# Nanobody design against an HTH cro/C1-type domain-containing protein

The target was an HTH cro/C1-type domain-containing protein from Bacillota.

Target sequence: MEATIGSIIRRKRGEKGISQTRLATRIGRSPQLICDIESGRKKPSIDTLIAIAKELDISLDDIFFRK

Starting nanobody, numbered sequentially along the chain: QVQLVESGGGPVEAGGSLRLSCAASGRTLSNYLVAWFRQAPGKEREFLSVLLPNGRIASIADSVKGRFTMSRDPAKITVYLQMNGLKPEDTAVYYCAALNEFPTSLNLRREDFDDWGQGTQVTVSS

The two are predicted to dock like this:
Amino acid sequence: MEATIGSIIRRKRGEKGISQTRLATRIGRSPQLICDIESGRKKPSIDTLIAIAKELDISLDDIFFRK
Amino acid sequence: QVQLVESGGGPVEAGGSLRLSCAASGRTLSNYLVAWFRQAPGKEREFLSVLLPNGRIASIADSVKGRFTMSRDPAKITVYLQMNGLKPEDTAVYYCAALNEFPTSLNLRREDFDDWGQGTQVTVSS
Repeated sequence: MEATIGSIIRRKRGEKGISQTRLATRIGRSPQLICDIESGRKKPSIDTLIAIAKELDISLDDIFFRK
Repeated sequence: QVQLVESGGGPVEAGGSLRLSCAASGRTLSNYLVAWFRQAPGKEREFLSVLLPNGRIASIADSVKGRFTMSRDPAKITVYLQMNGLKPEDTAVYYCAALNEFPTSLNLRREDFDDWGQGTQVTVSS
């Protein structure tokens, strides 16, 4: 099963112990957007991805080059 | 949609260098992934390299590693492809492409890019 951007976000968020709602609040987005991104229903904009990565301490290199 | 314009192509002798430019009409590319591709006659469009919004080169094709590099100007208006040590097999139309949404798959494909330039011809003579 291949990792997706949404599955990486969900895993990192779970490691930090914060809810989708709290993550959304911290980055100024809706909880529905976070849910849609994590489930794969929506592609995150680059701005949203940067904000999520900053909040969850995700390196963009890790997202791109995960092997 | 963003309109991209490539420039800087042209004829060059083998061993020479060119710098290609990619700019968006009326806006910066600061929140975009920007990539260069090329298409030689009779071949599929080949991915060359992609530049992250933070200025890092995220990937580069083995065929051009060590010879080509991407950069952007400090204002993030223009993205460059510096091509050194050019060979006749580098002859192709070079395209820039931009993406403002990250694909659900982690592997970038040409199909993932929404915005493309018209291309600039590079011809390397021996």

None of these binders was made or assayed, and all structures and outcomes are predictions.

## Round 1: F102M

In the binder's CDR3, F102 lay against target I5, P44, L49, I63 and F64 and shared a backbone hydrogen bond with P44. Mutation to methionine was expected to reduce affinity, so the starting design remained the parent sequence. The variant could not be placed reliably on the target. This hydrophobic pocket may prefer a broad ring to a flexible chain.

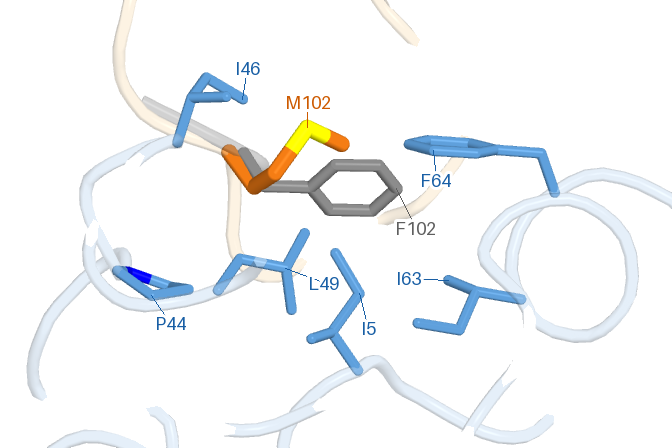
F102M near target I5, P44, L49 and I63, with the old side chain gray, the new one orange and target residues blue. Only one of the repeated predictions is pictured each time, with dashes for its possible hydrogen bonds; the text counts only contacts that most of the models share.

## Round 2: S59A and N100M

Binder S59 in CDR2 touched target F65, while N100 in CDR3 made a backbone hydrogen bond with target I46. Together, the mutations were expected to reduce affinity and were dropped. The modelled binding position was uncertain, and neither change could be singled out.

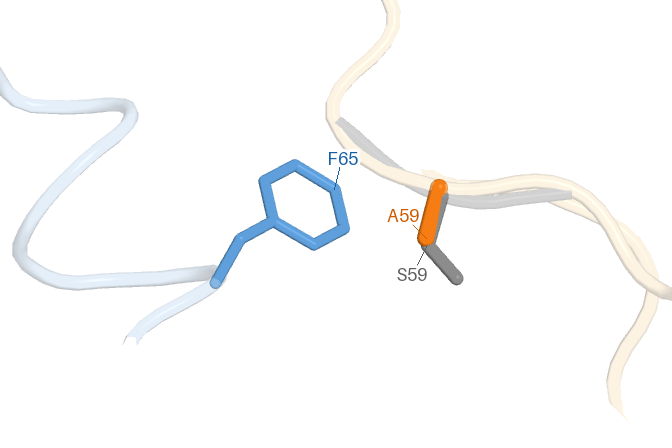
S59A beside target F65, with the variant overlaid on the parent's pose.

## Round 3: L33S

L33 in CDR1 rested against target I46 and F64. Reduced affinity was expected with serine, and leucine stayed. No dependable complex emerged, but a small polar residue would probably cover these nonpolar side chains poorly.

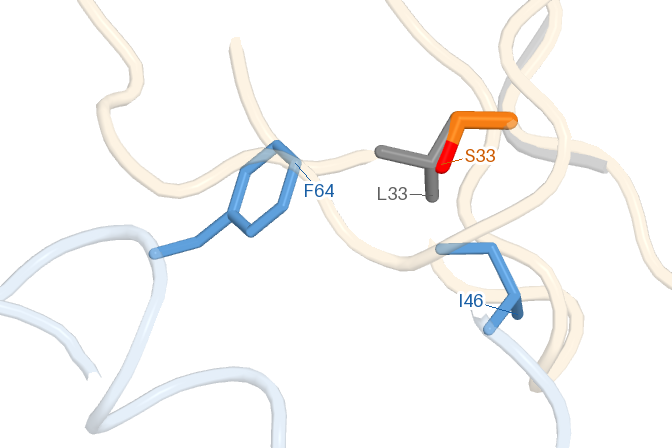
L33S with target I46 and F64.

## Round 4: N107L

N107 in CDR3 only grazed target E2. Leucine was expected to enhance affinity, and this variant became the parent sequence. L107 lay against target R66 and K67, plausibly using the hydrocarbon stretches beneath their charged tips.

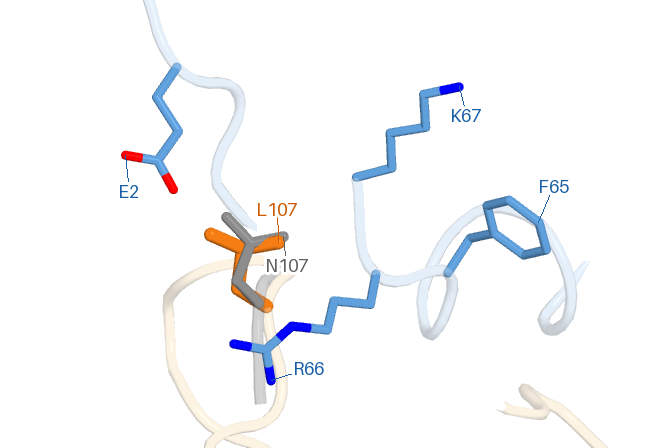
N107L among target E2, F65, R66 and K67.

## Round 5: L107D

The new CDR3 leucine, in contact with target R66 and K67, was changed to aspartate. This was expected to reduce affinity, so L107 was retained. Although those basic neighbors might seem to invite an acid, the variant had no well-defined placement. Nonpolar surface apparently served better here than negative charge.

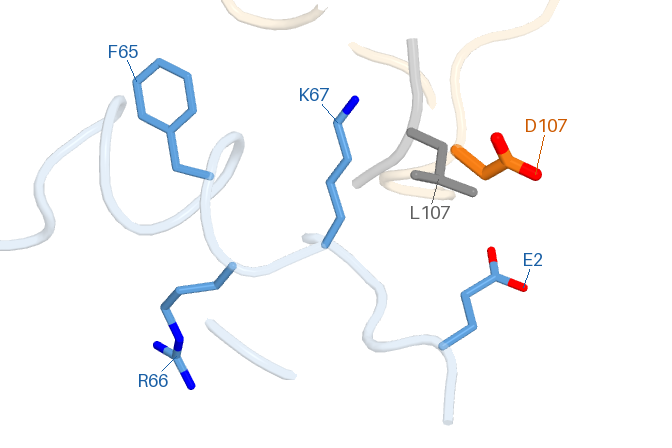
L107D near target E2, F65, R66 and K67.

## Round 6: S105Y

S105 in CDR3 had no consistent contact with the target. Tyrosine was expected to leave affinity about the same and was not adopted. Y105 reached target E2 and T4, and binder T104 also met target T4, but the added contacts brought no evident benefit in this parent sequence.

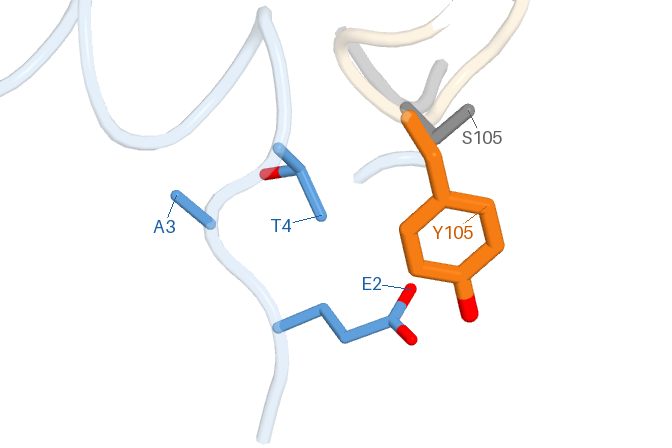
S105Y alongside target E2, A3 and T4.

## Round 7: F102W and L106E

In CDR3, F102 occupied the pocket of target I5, I46, L49, I63 and F64, while L106 touched target A3, T4, I5, I8 and I63. The pair of mutations was expected to enhance affinity, and both entered the parent sequence.

W102 kept the backbone bond to target P44 and also pressed against that proline, though no longer against F64. E106 touched target I8 and formed a backbone bond with A3, and binder N54 reached target I50. The larger indole may have filled the pocket better, but neither mutation was tried alone.

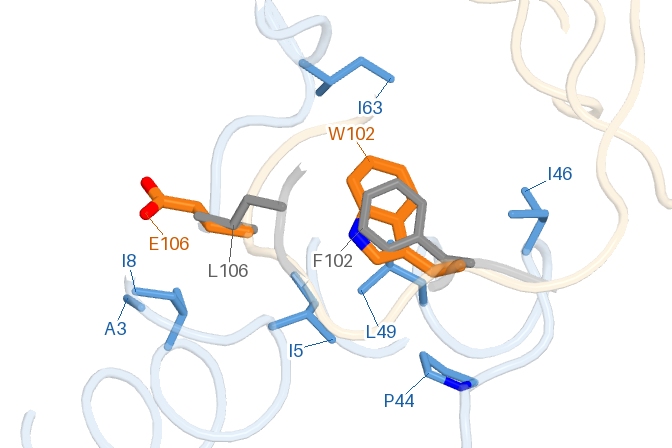
F102W and L106E with target A3, I5, I8, P44, I46, L49 and I63.

## Round 8: L108A

L108 in CDR3 leaned on target I63 and F64 and made backbone hydrogen bonds with I63 and F65. Alanine was expected to reduce affinity sharply and was discarded. The variant's binding geometry was unresolved. A bulkier hydrophobic side chain may be needed to hold this backbone against the target.

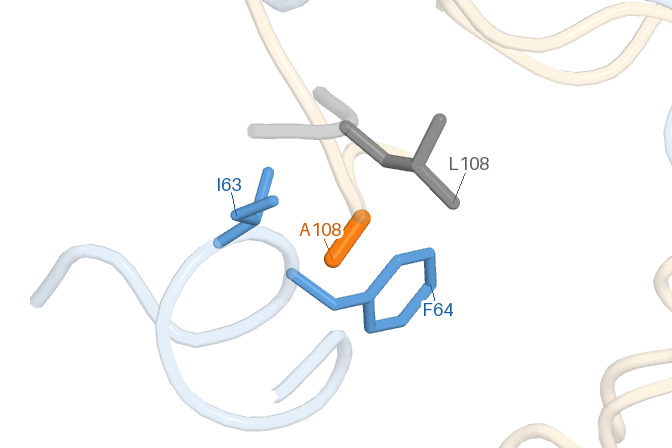
L108A next to target I63 and F64.

## Round 9: L108I

The same leucine, against target I63 and F64, was exchanged for its isomer. Enhanced affinity was expected, and I108 was carried forward.

The backbone bonds to target I63 and F65 persisted without the earlier side-chain packing. Elsewhere, binder L33 touched target I63, binder A58 and I60 gained backbone bonds to target I63 and R66 respectively, and binder N54 left target I50. Isoleucine branches closer to the backbone, which may have helped the surrounding interface settle differently.

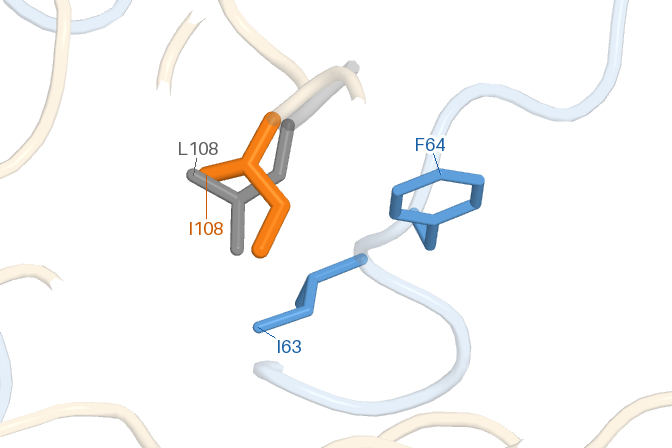
L108I next to target I63 and F64.

## Round 10: E106Y

In the current parent sequence, E106 in CDR3 touched only target I8. Tyrosine was expected to enhance affinity and was kept.

Y106 lay against target I5, I8 and I63, made a backbone bond with A3 and hydrogen-bonded to the backbone of target S59. Binder N31, S59 and T104 gained contacts with target D47, D62 and T4 respectively, while binder L33 lost target I63. A ring with a polar tip probably suited this hydrophobic patch edged by backbone.

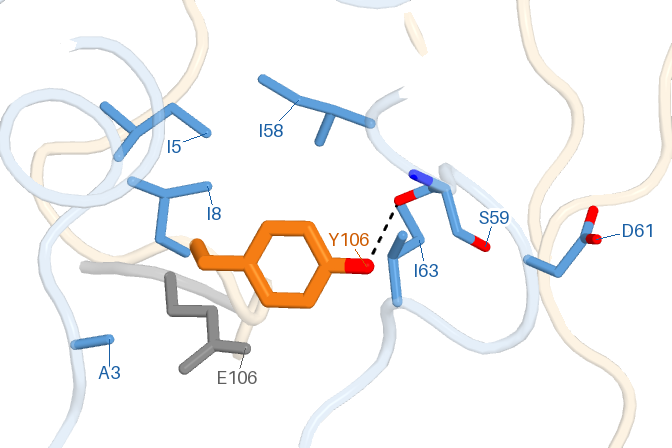
E106Y among target A3, I5, I8, S59 and I63.

## Round 11: L52V

L52 in CDR2 spanned target I50 and L60. Shortening it to valine was expected to reduce affinity, and the parent sequence stood. V52 reached only I50, and the hydrogen bonds from binder A58 to target I63 and binder S59 to target D62 disappeared. Leucine's extra length likely helped seat CDR2.

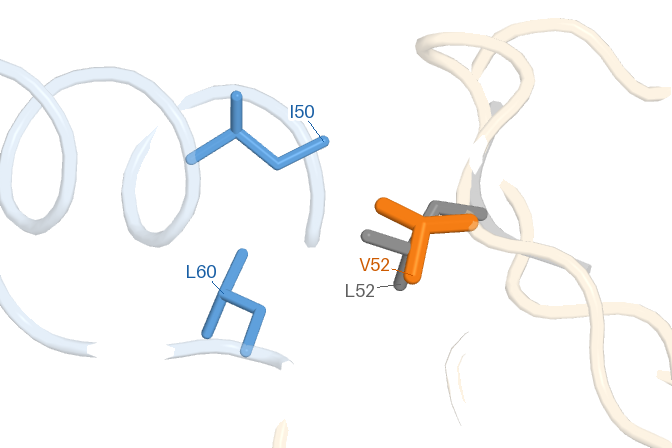
L52V with target I50 and L60.

## Round 12: A58L

A58 in CDR2 sat against target I63, its backbone paired with those of D62 and I63. A large reduction in affinity was expected from leucine, so alanine stayed.

L58 touched target L60 and I63, and binder S105 and I108 gained contacts. However, the backbone pairing was gone, as were binder S59's bonds to target D62 and I63 and binder V50's contact with I63. The added bulk probably pushed the backbones apart.

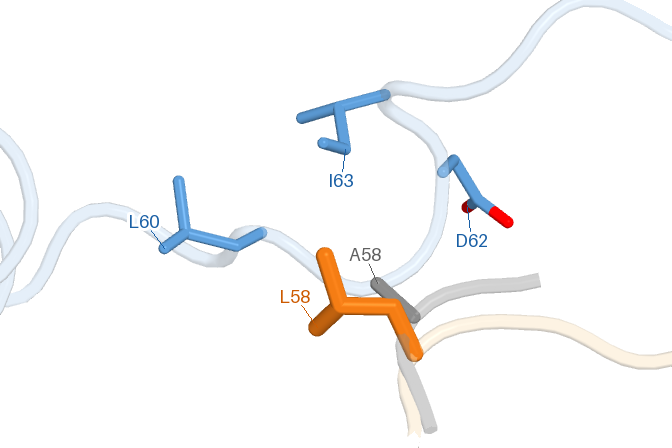
A58L near target L60, D62 and I63.

## Round 13: N100R

N100 in CDR3 met target I46 through a backbone hydrogen bond. With arginine, affinity was expected to be essentially unchanged, and asparagine was retained. R100 made the same bond, consistent with a contact that did not directly involve the side chain.

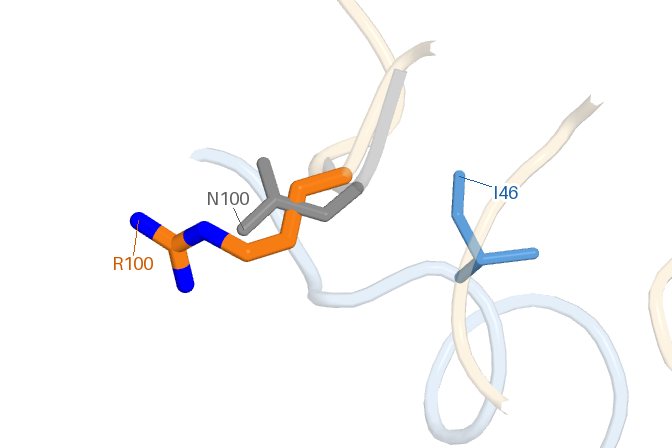
N100R beside target I46.

## Round 14: L52V and N100L

This round changed both L52 in CDR2, which touched target I50 and L60, and N100 in CDR3, bonded to target I46. The combination was expected to reduce affinity greatly and was set aside.

V52 scarcely reached I50, and binder A58 lost its bond to target I63. Since L52V alone had cost less, N100L probably added to the loss. L100 kept its backbone bond, so its contacts did not explain why.

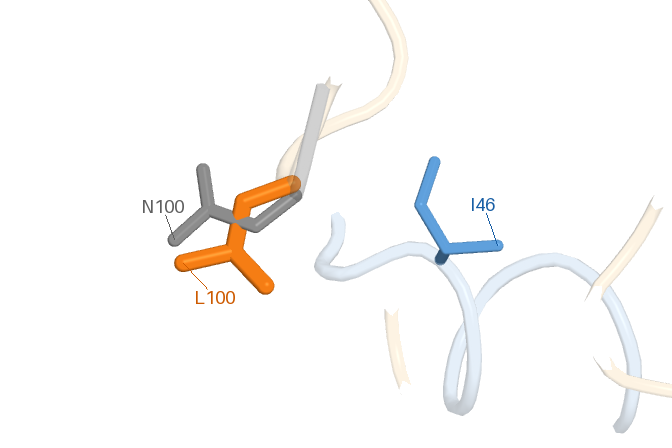
N100L beside target I46.

## Round 15: S105Y

S105 in CDR3 now skimmed target E2, A3, T4 and I5, and tyrosine was tried again. This time it was expected to enhance affinity, and it joined the parent sequence.

Y105 rested on target E2 and T4, as in round 6, while binder S59 lost bonds to the backbone of target I63 and F64. The intervening mutations, including neighboring Y106, may have positioned the ring more favorably, though the contacts did not establish this.

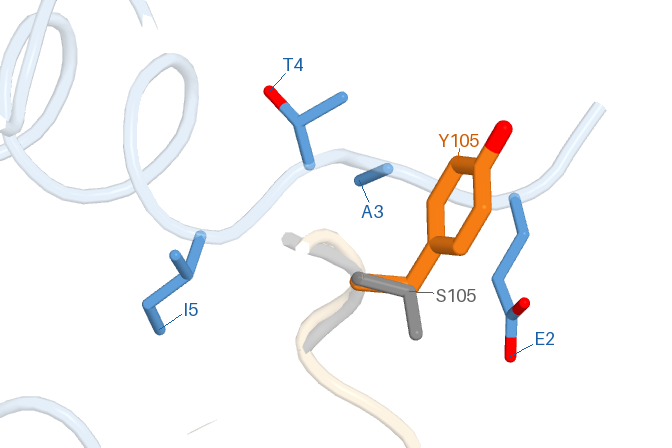
S105Y alongside target E2, A3, T4 and I5.

## Round 16: S59K

Binder S59 in CDR2 hydrogen-bonded to target D62. Lysine was expected to reduce affinity and was not kept. K59 formed a salt bridge with D62 and touched target F64, but binder A58 and I60 lost backbone bonds to target I63 and R66, and binder I108 lost its packing against I63. The charge pair apparently could not offset that disruption.

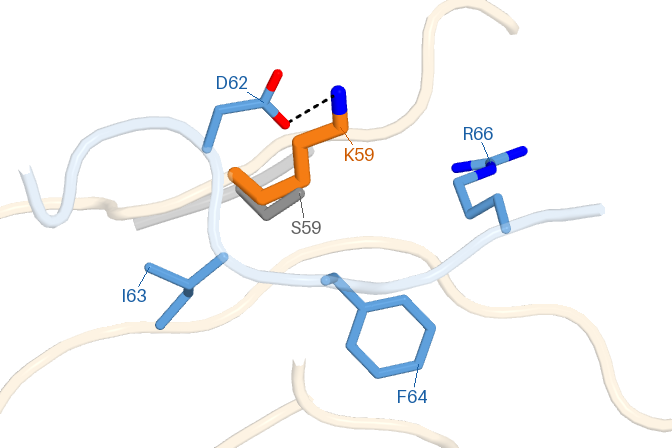
S59K among target D62, I63, F64 and R66.

## Round 17: E101Q and F113D

In CDR3, E101 lay against target K43, and F113 just brushed target F64. A steep reduction in affinity was expected for the double mutation, leaving the parent sequence unchanged. No trustworthy arrangement was found. Removing the charge near K43 or an aromatic that might support the loop could each have contributed.

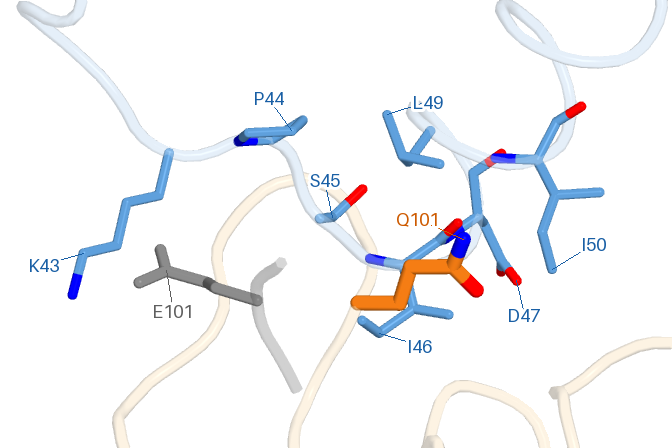
E101Q near target K43, P44 and S45, with the variant overlaid on the parent's pose.

## Round 18: Y106G

Y106 in CDR3 contacted target I5, I8, S59 and I63 and hydrogen-bonded to the backbones of target A3 and S59. Glycine was expected to reduce affinity severely, so tyrosine remained. The variant could not be positioned with confidence. Deleting the side chain presumably uncovered the patch and loosened the loop.

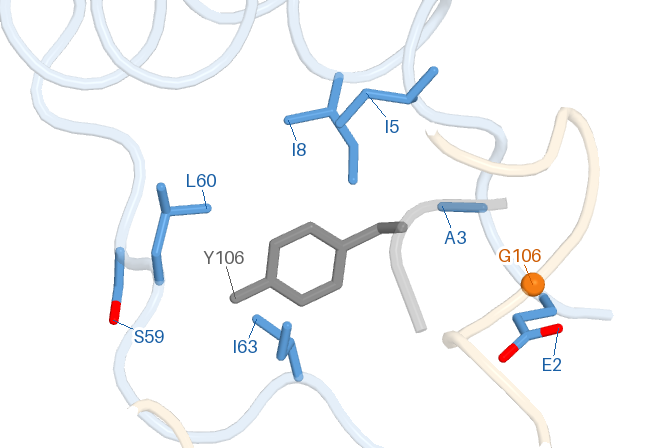
Y106G near target A3, I5, I8, S59 and I63, with the variant overlaid on the parent's pose.

## Final design

The best design came from round 15 and carried F102W, S105Y, L106Y, N107L and L108I relative to the start. Together these were expected to enhance affinity greatly, and the interface was predicted with confidence.

Final sequence: QVQLVESGGGPVEAGGSLRLSCAASGRTLSNYLVAWFRQAPGKEREFLSVLLPNGRIASIADSVKGRFTMSRDPAKITVYLQMNGLKPEDTAVYYCAALNEWPTYYLIRREDFDDWGQGTQVTVSS

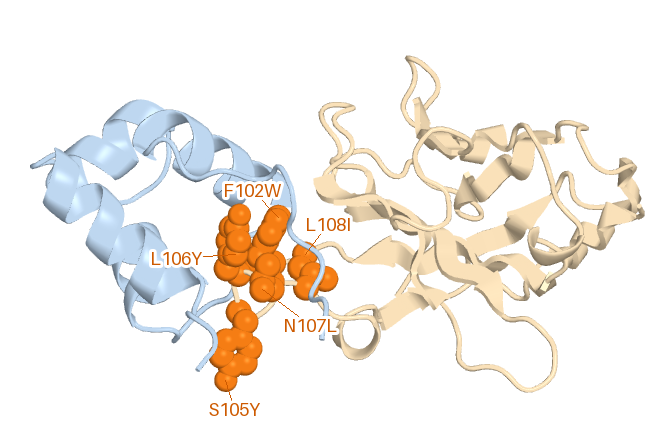
The final complex, with the target pale blue, the binder pale orange and side chains that differ from the start as orange spheres.

## What the predictions favored

The predictions favored large hydrophobic side chains in the binder's CDR3. Position 102 suited an aromatic in the pocket around target I5, P44, L49 and I63, although tryptophan's benefit was never isolated. Tyrosine was preferred at 106, where it combined packing with hydrogen bonding, and at 105 in the later background. Leucine suited 107, and isoleucine suited 108, whose backbone paired with target I63 and F65.

Elsewhere in the binder, they favored leucine at 33 and 52 to reach target I46 and L60, and the small residues A58 and S59 for close hydrogen bonding with target D62 and I63.

The changes to avoid were shrinking binder positions 33, 52, 106 or 108, removing the ring at 102, placing aspartate at 107, and combining E101Q with F113D. Longer side chains at 58 and 59 were also disfavored, probably because their new contacts came at the expense of backbone pairing.